Target, bacterial elongation factor P: MVSTSDFKNGLNILVDGEPYQITWFQNHKPGKGGAVMRVKLRHLKKGGTVERTFKSGEKFEALTVSRQKKQFLYKEGENFNFMDMNSYEQISVAPVLLGEMANFLKENLEVEAVYLENELIGIDLPLIIEMKIAESEPGIKGDSVSNMTKMAKLETGADIRVPLFIKEGDRVKVDTRTGEYVERVS

Starting design, a 63-residue minibinder: SEKQAYKDLIREFAKIEDVTKDILQEHIDSWNTFAKKYPEDEKILNMFHRTHMLLERRLAANQ

Structure prediction before any mutation:
């Protein structure tokens, strides 16, 4: 149990049965009434931020969030199998937990698995990764939304929009948060 | 130099939060003008491409 006096950014607490992380907090003493704590909370599972106000001294259950390094091994059926880099145990991750990040899972990619207590709640990929272009449209002007881009396929089979000078076999840097081309690797 | 001036222009486009179709078109037109002199400058095209994708996302978010 922690109280509002123990609050710090990054502290994980249970509020009304839901898991949150404190992202901002401020003590406030109104002209009347007791001191309060204004808090911004990020939901650890659903995402999103809410603002709450608590009485000073109110207590909460503290939660443990941990991160473990994993390496992507292979896709089996719909699921993605990872190996823990410390224990070598394997886990199977459903595609819903990965979302669009599944498009960037190439063999041996190292990621961080995020656990709330013992529950896997997310996978964090490196911000930038190198990917090979497996297929590319011809560089024909006038075919793209901007006349400056074309479609290509990454080695994972995922589609990506690239500049016209990109060719099959090129290696490119990709931003995993946006899914967008960054630059060609020479 | 002309190249540095164009890079600075791209950076100014990247600061625009309230993106409209006219703003997106101005960005495209600026590249079409620049490319007549420097048609295969890969570094600047990468800057343009990233800013174009950013502007498209902002345009979509404003609708």
């Amino acid at each position: 149990m922690v109280s509002t006096s123990d609050f710090k950014n990054g502290l994980n607490i249970l509020v009304d049965g839901e898991p949150y992380q404190i992202t901002w907090f401020q003590n406030h003493k109104p002209g009347k009434g007791g001191a309060v704590m204004r808090v911004k909370l990020r939901h650890l599972k659903k995402g999103g931020t809410v603002e709450r106000t608590f009485k000073s001294g109110e207590k909460f259950e503290a939660l443990t969030v941990s991160r473990q390094k994993k390496q992507f091994l292979y896709k089996e059926g719909e699921n993605f199998n990872f190996m823990d880099m410390n224990s070598y145990e394997q886990i199977s991750v459903a595609p819903v937990l990965l979302g669009e990040m599944a498009n960037f899972l190439k063999e041996n990619l190292e990621v961080e698995a995020v656990y709330l207590e013992n529950e896997l709640i997310g996978i964090d990929l490196p911000l930038i990764i190198e990917m090979k272009i497996a297929e590319s449209e011809p560089g024909i002007k006038g075919d793209s939304v901007s006349n400056m881009t074309k479609m290509a396929k990454l080695e994972t089979g995922a589609d990506i929009r690239v500049p016209l000078f990109i060719k099959e076999g090129d290696r490119v840097k990709v931003d995993t948060r946006t899914g967008e081309y960054v630059e060609r690797v020479s | 130099s002309e190249k540095q001036a164009y890079k600075d222009l791209i950076r100014e486009f990247a600061k625009i939060e309230d993106v409209t179709k006219d703003i997106l078109q101005e960005h495209i037109d600026s590249w079409n003008t620049f490319a007549k002199k420097y048609p295969e400058d890969e570094k600047i095209l990468n800057m343009f491409h990233r800013t174009h994708m950013l502007l498209e996302r902002r345009l979509a978010a404003n609708q």

All structures and binding effects described here were computed, and none was measured.

## Mutant 1: E42N and E56D

Replacing E42 with asparagine and E56 with aspartate likely disfavored complex formation relative to the starting design, which served as the initial lead. Both replacements shortened side chains in the binder's third helix, and E42N also removed a negative charge. Neither design could be placed reliably on the target, so there were no contacts to explain the difference.

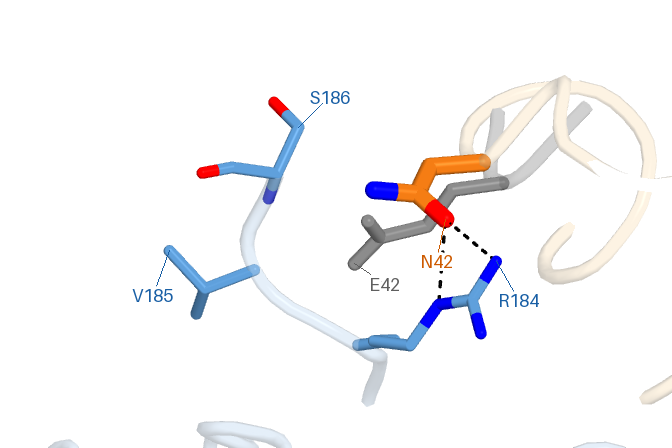
Close-up of E42N near target R184, V185 and S186, with the old binder overlaid on the new pose, the old side chain in gray, the new one in orange and target residues in blue. Throughout, dashed lines are the polar contacts of just the one model drawn; the description keeps to bonds found in a majority of the models.

## Mutant 2: F48Y and M53L

With F48Y and M53L in place, predicted binding was weaker than for the current lead. In helix 3, one replacement added a hydroxyl to an aromatic ring, and the other exchanged a flexible hydrophobic side chain for a branched one. The binding mode remained uncertain, and the two effects could not be separated.

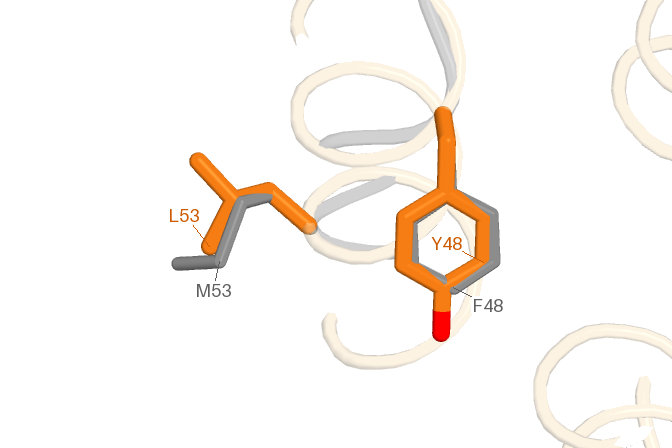
Close-up of M53L and F48Y, with the old binder overlaid on the new pose and no target residue near enough to be drawn.

## Mutant 3: N46I

The binder with N46I underperformed the current lead in the predictions. Isoleucine replaced a helix 3 amide with a hydrophobic side chain unable to form hydrogen bonds. Without a dependable structure for either complex, the decline could not be traced to a particular interaction.

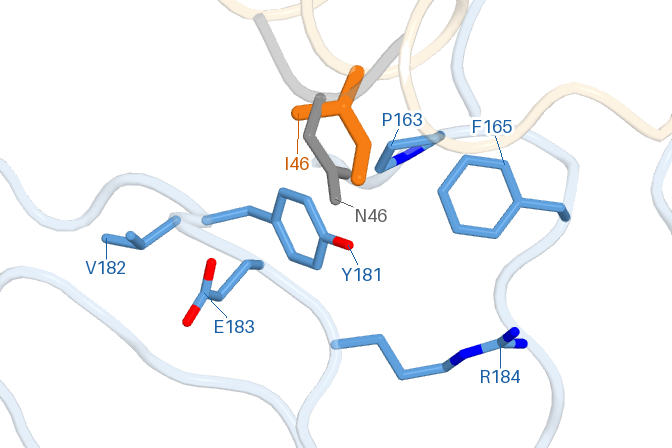
Close-up of N46I with target P163, F165 and Y181 through R184.

## Mutant 4: H49K and M53R

Together, H49K and M53R likely disfavored complex formation. They put long, positively charged side chains a turn apart on helix 3. The mutant found no well-defined position on the target, so its contacts offered no explanation, and the lead was unchanged.

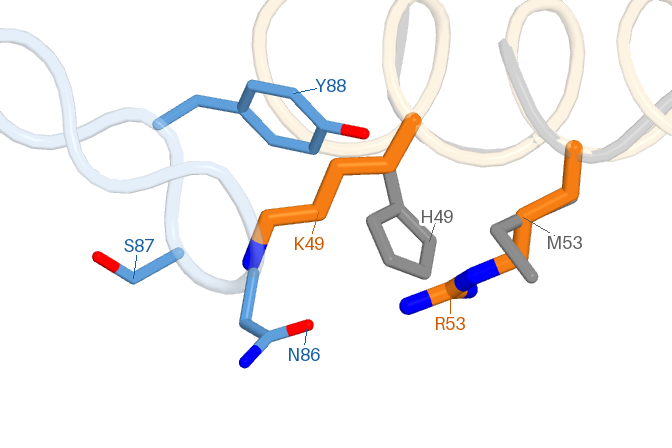
Close-up of H49K and M53R near target N86, S87 and Y88, with the old binder overlaid on the new pose.

## Mutant 5: F48M

With F48M in place, modelled binding was weaker than for the current lead. The replacement kept this helix 3 position hydrophobic but gave up its rigid ring. The complex was again too uncertain to show whether that ring mattered to the target or to the binder's own fold.

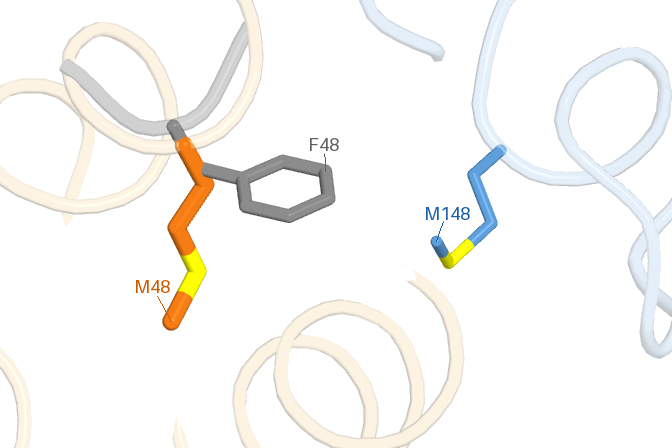
Close-up of F48M with target M148.

## Mutant 6: F48Y and R50H

The binder carrying F48Y and R50H was predicted to underperform the current lead. Here the tyrosine at 48 came with a shorter, largely neutral side chain at 50, also in helix 3. No trustworthy binding mode emerged. Every mutant that altered F48 had fared worse, although only F48M tested the position alone.

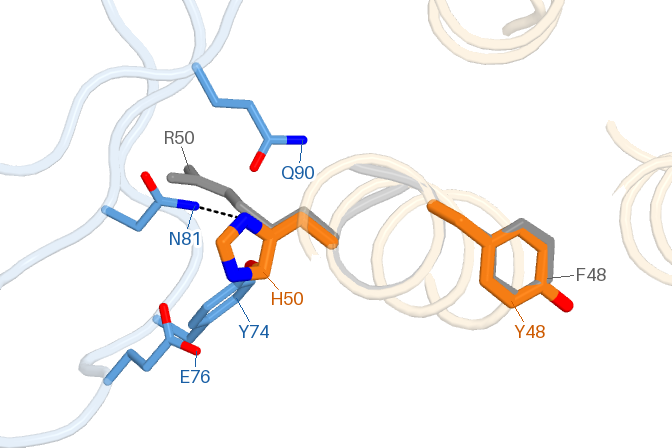
Close-up of R50H and F48Y near target Y74, E76, N81 and Q90, with the old binder overlaid on the new pose.

## Mutant 7: E42G and L45S

E42G with L45S likely made complex formation less favorable, and the starting design remained the lead. Both replacements trimmed side chains early in helix 3. Glycine and serine generally support a helix less well than glutamate and leucine, which may have contributed, but there was no reliable interface to inspect.

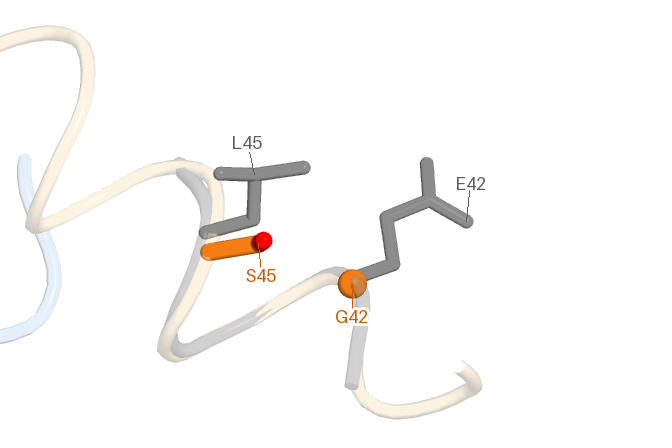
Close-up of E42G and L45S, with the old binder overlaid on the new pose and no target residue within drawing range.

## Mutant 8: W31Y and H49F

With W31Y and H49F in place, predicted binding was far stronger than for the current lead. Where the starting design had no settled placement, this mutant took up a defined one. Binder Y31, in helix 2, rested against target M148. Binder F49, in helix 3, nestled among target T149, R161, V162, P163 and Y181, where a loop meets strand residues.

That patch offers a proline ring, a tyrosine ring and the aliphatic stem of an arginine, which plausibly suited phenylalanine better than the more polar histidine. At 31, a smaller ring may have fitted more easily beside the methionine. Neither replacement was tested alone, so the gain belonged to the pair, and both were carried forward in the new lead.

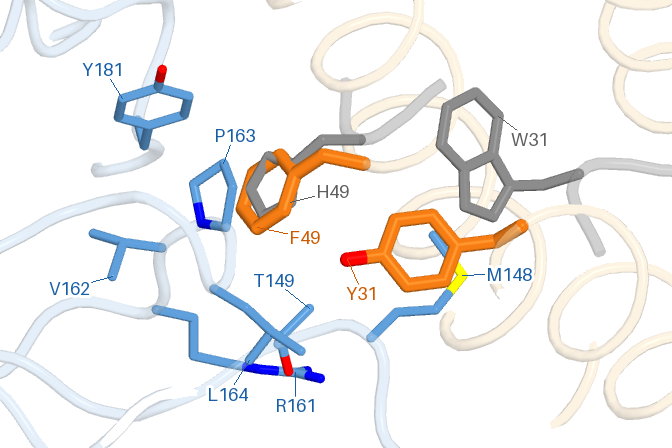
Close-up of H49F and W31Y with target M148, T149, R161 through L164 and Y181.

## Mutant 9: N32S

The binder with N32S fell far short of the current lead in the predictions. In helix 2, N32 had only grazed target V145, and the shorter serine kept no consistent contact. Binder H27 also lost its hold on target M148, while in helix 3, E42, N46 and R50 gained contacts with target R184, E183 and V182, respectively.

This pattern suggested that the binder had shifted toward the target's strand at the expense of the loop. The faint V145 contact alone seemed too small to explain so large a drop. N32 was retained.

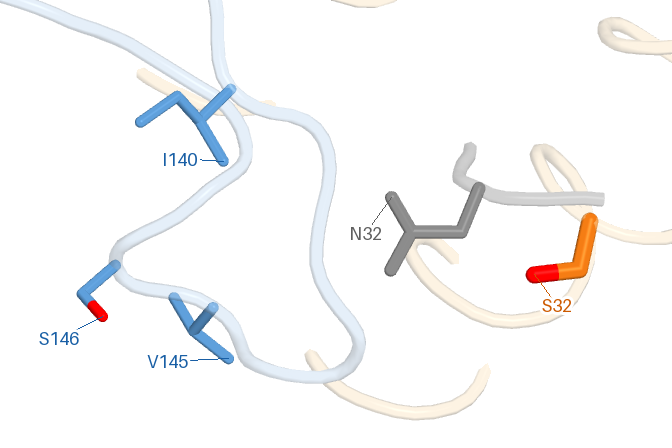
Close-up of N32S with target I140, V145 and S146.

## Mutant 10: E56M

E56M likely left complex formation essentially unaffected. Binder E56, late in helix 3, had formed a salt bridge with target R161, whereas methionine made no lasting contact with the target. Binder F48 also drew away from target M148.

The salt bridge therefore appeared dispensable in this setting, perhaps because water competes well with charge pairs at a protein's surface. With no gain from the replacement, the lead kept E56.

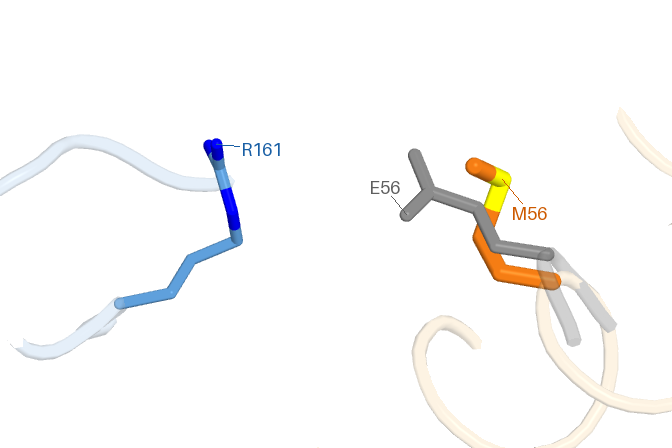
Close-up of E56M with target R161.

## Mutant 11: N46M and F49M

With N46M and F49M in place, computed binding was far weaker than for the current lead. Binder N46 had lain against target Y181 and hydrogen-bonded to it, while F49 had occupied the adjoining patch around target P163. With methionine at both helix 3 positions, the binder no longer had a reliable placement.

Methionine is hydrophobic, but it supplies neither a flat ring nor an amide's hydrogen bonds. Either loss, or both, could have undone the interface. Neither replacement was kept.

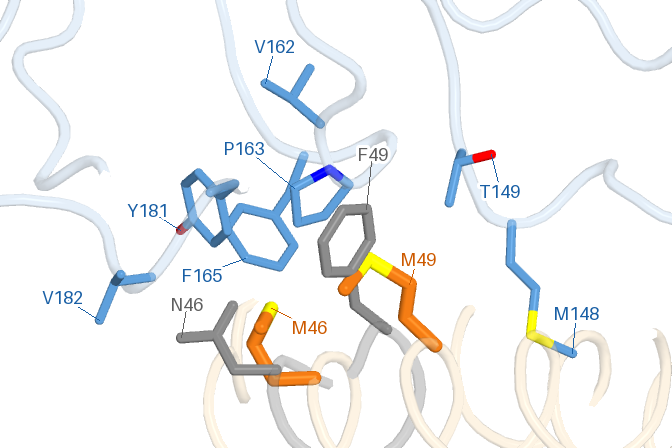
Close-up of F49M and N46M with target M148, T149, V162, P163, F165, Y181 and V182.

## Mutant 12: M53Y

The binder with M53Y was predicted to underperform the current lead by a wide margin. Methionine and tyrosine at this helix 3 position both leaned on target R161, so the contacts did not explain the decline. One possibility was that a slender, flexible side chain could follow the arginine more closely than a bulky ring could. M53 stayed.

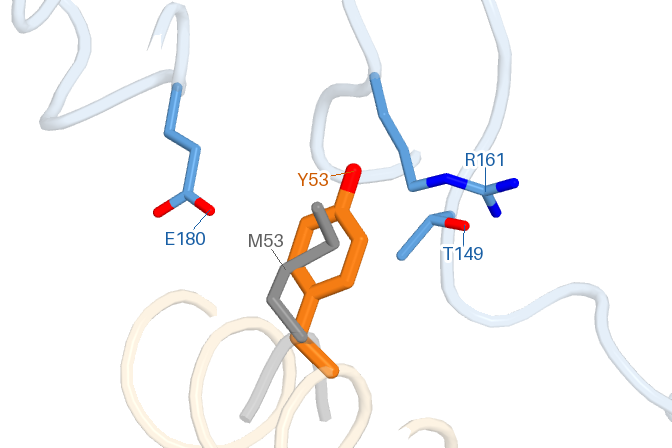
Close-up of M53Y with target T149, R161 and E180.

## Mutant 13: H27N and N32D

H27N with N32D likely had little net effect on complex formation. In helix 2, H27 had sat against target M148, which the smaller asparagine only brushed. D32 lost the light contact that N32 had made with target V145.

Both aspartate and serine at 32 thus gave up that contact, with very different outcomes. Aspartate's similarity in shape to asparagine may have mattered, though the accompanying H27N prevented a clean comparison. The lead was unchanged.

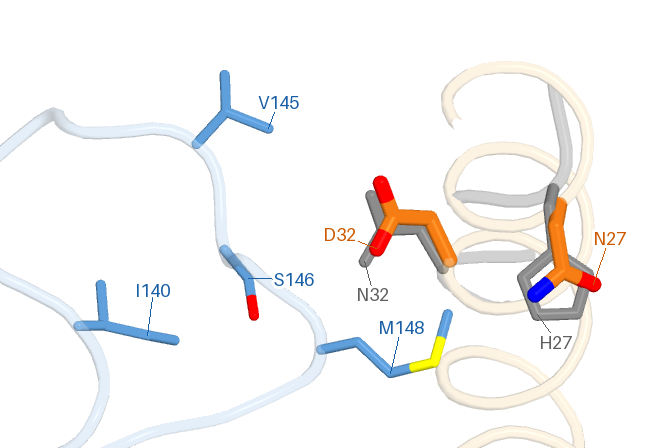
Close-up of N32D and H27N with target I140, V145, S146 and M148.

## Mutant 14: H52Y

With H52Y in place, predicted binding was stronger than for the current lead. Binder H52, in helix 3, had contacted target M148. Tyrosine preserved that contact, extended it to target T149 and formed a hydrogen bond with target N147. In helix 2, binder Y31 also gained a contact with target V145, and N32 one with target S144.

The longer, hydroxyl-tipped ring seemed well matched to a loop that mixes hydrophobic and polar side chains, and it may have helped seat that loop against both helices. H52Y joined W31Y and H49F in the lead.

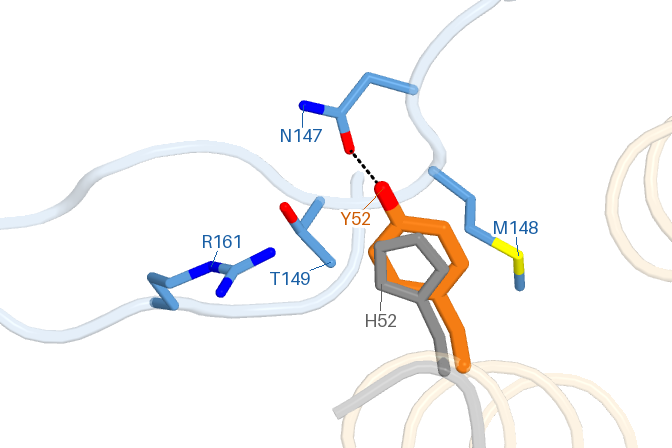
Close-up of H52Y with target N147, M148, T149 and R161.

## Mutant 15: N46Q

The binder with N46Q underperformed the current lead in the predictions. N46, in helix 3, had touched target F165 and Y181 and hydrogen-bonded to the latter. Glutamine kept all of this, reached target E183 and added a hydrogen bond to the backbone of target V182.

These extra contacts did not account for the poorer outcome. The longer side chain may have paid a cost in strain or lost flexibility to make them. N46 was retained.

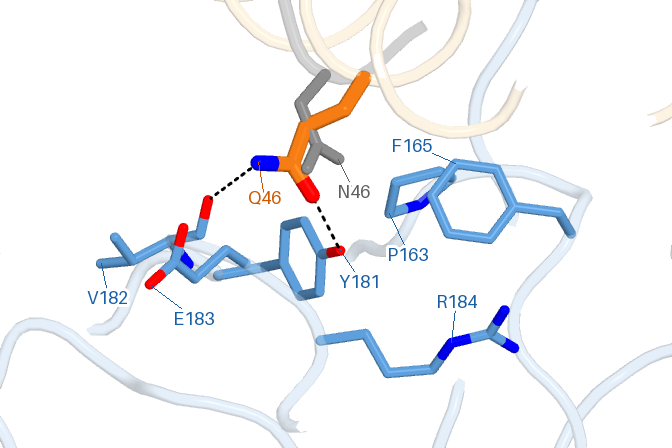
Close-up of N46Q with target P163, F165 and Y181 through R184.

## What the target wants from a binder

The best design overall was mutant 14, which carried W31Y, H49F and H52Y. It had a confidently modelled interface and was predicted to bind far better than the starting design.

Final sequence: SEKQAYKDLIREFAKIEDVTKDILQEHIDSYNTFAKKYPEDEKILNMFFRTYMLLERRLAANQ

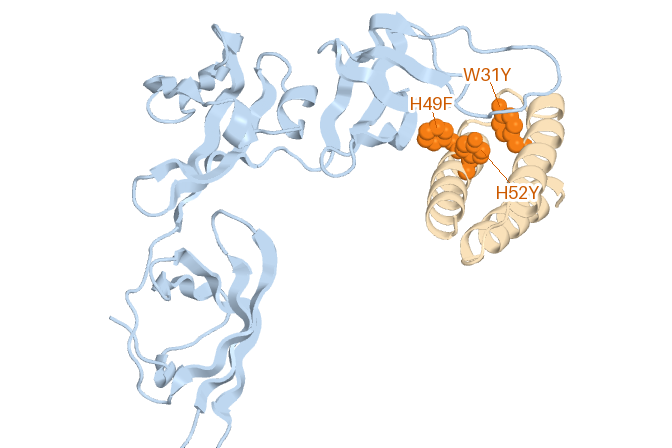
The whole final complex, with the target in pale blue, the binder in pale orange and the side chains that differ from the start as orange spheres.

The predictions favored aromatic side chains at the heart of the interface. Phenylalanine at binder position 49 covered target T149, R161 through P163 and Y181. Tyrosine at 31, introduced together with it, met target V145 and M148. Tyrosine at 52, the one improvement isolated by a single replacement, combined packing against target M148 and T149 with a hydrogen bond to N147.

Around these rings, the predictions favored keeping asparagine at binder position 46 for target F165 and Y181, asparagine at 32 for target S144 and the V145 backbone, and methionine at 53 alongside target R161. Binder H27, I28 and L45 added contacts with target M148, S146 and F165, respectively, though none was tested alone. Salt bridges joined binder E42 to target R184, E56 to R161 and R57 to E180. Only the E56 bridge was removed on its own, at little predicted cost.

The replacements most strongly disfavored were serine at 32, tyrosine at 53 and methionine at 46 and 49 together. Glutamine at 46 was also disfavored despite its added contacts, as was isoleucine there in the less certain starting background. Overall, the predictions favored well-fitted rings against the target's loop and neighboring strands, flanked by short amides, over simply adding bulk or contacts.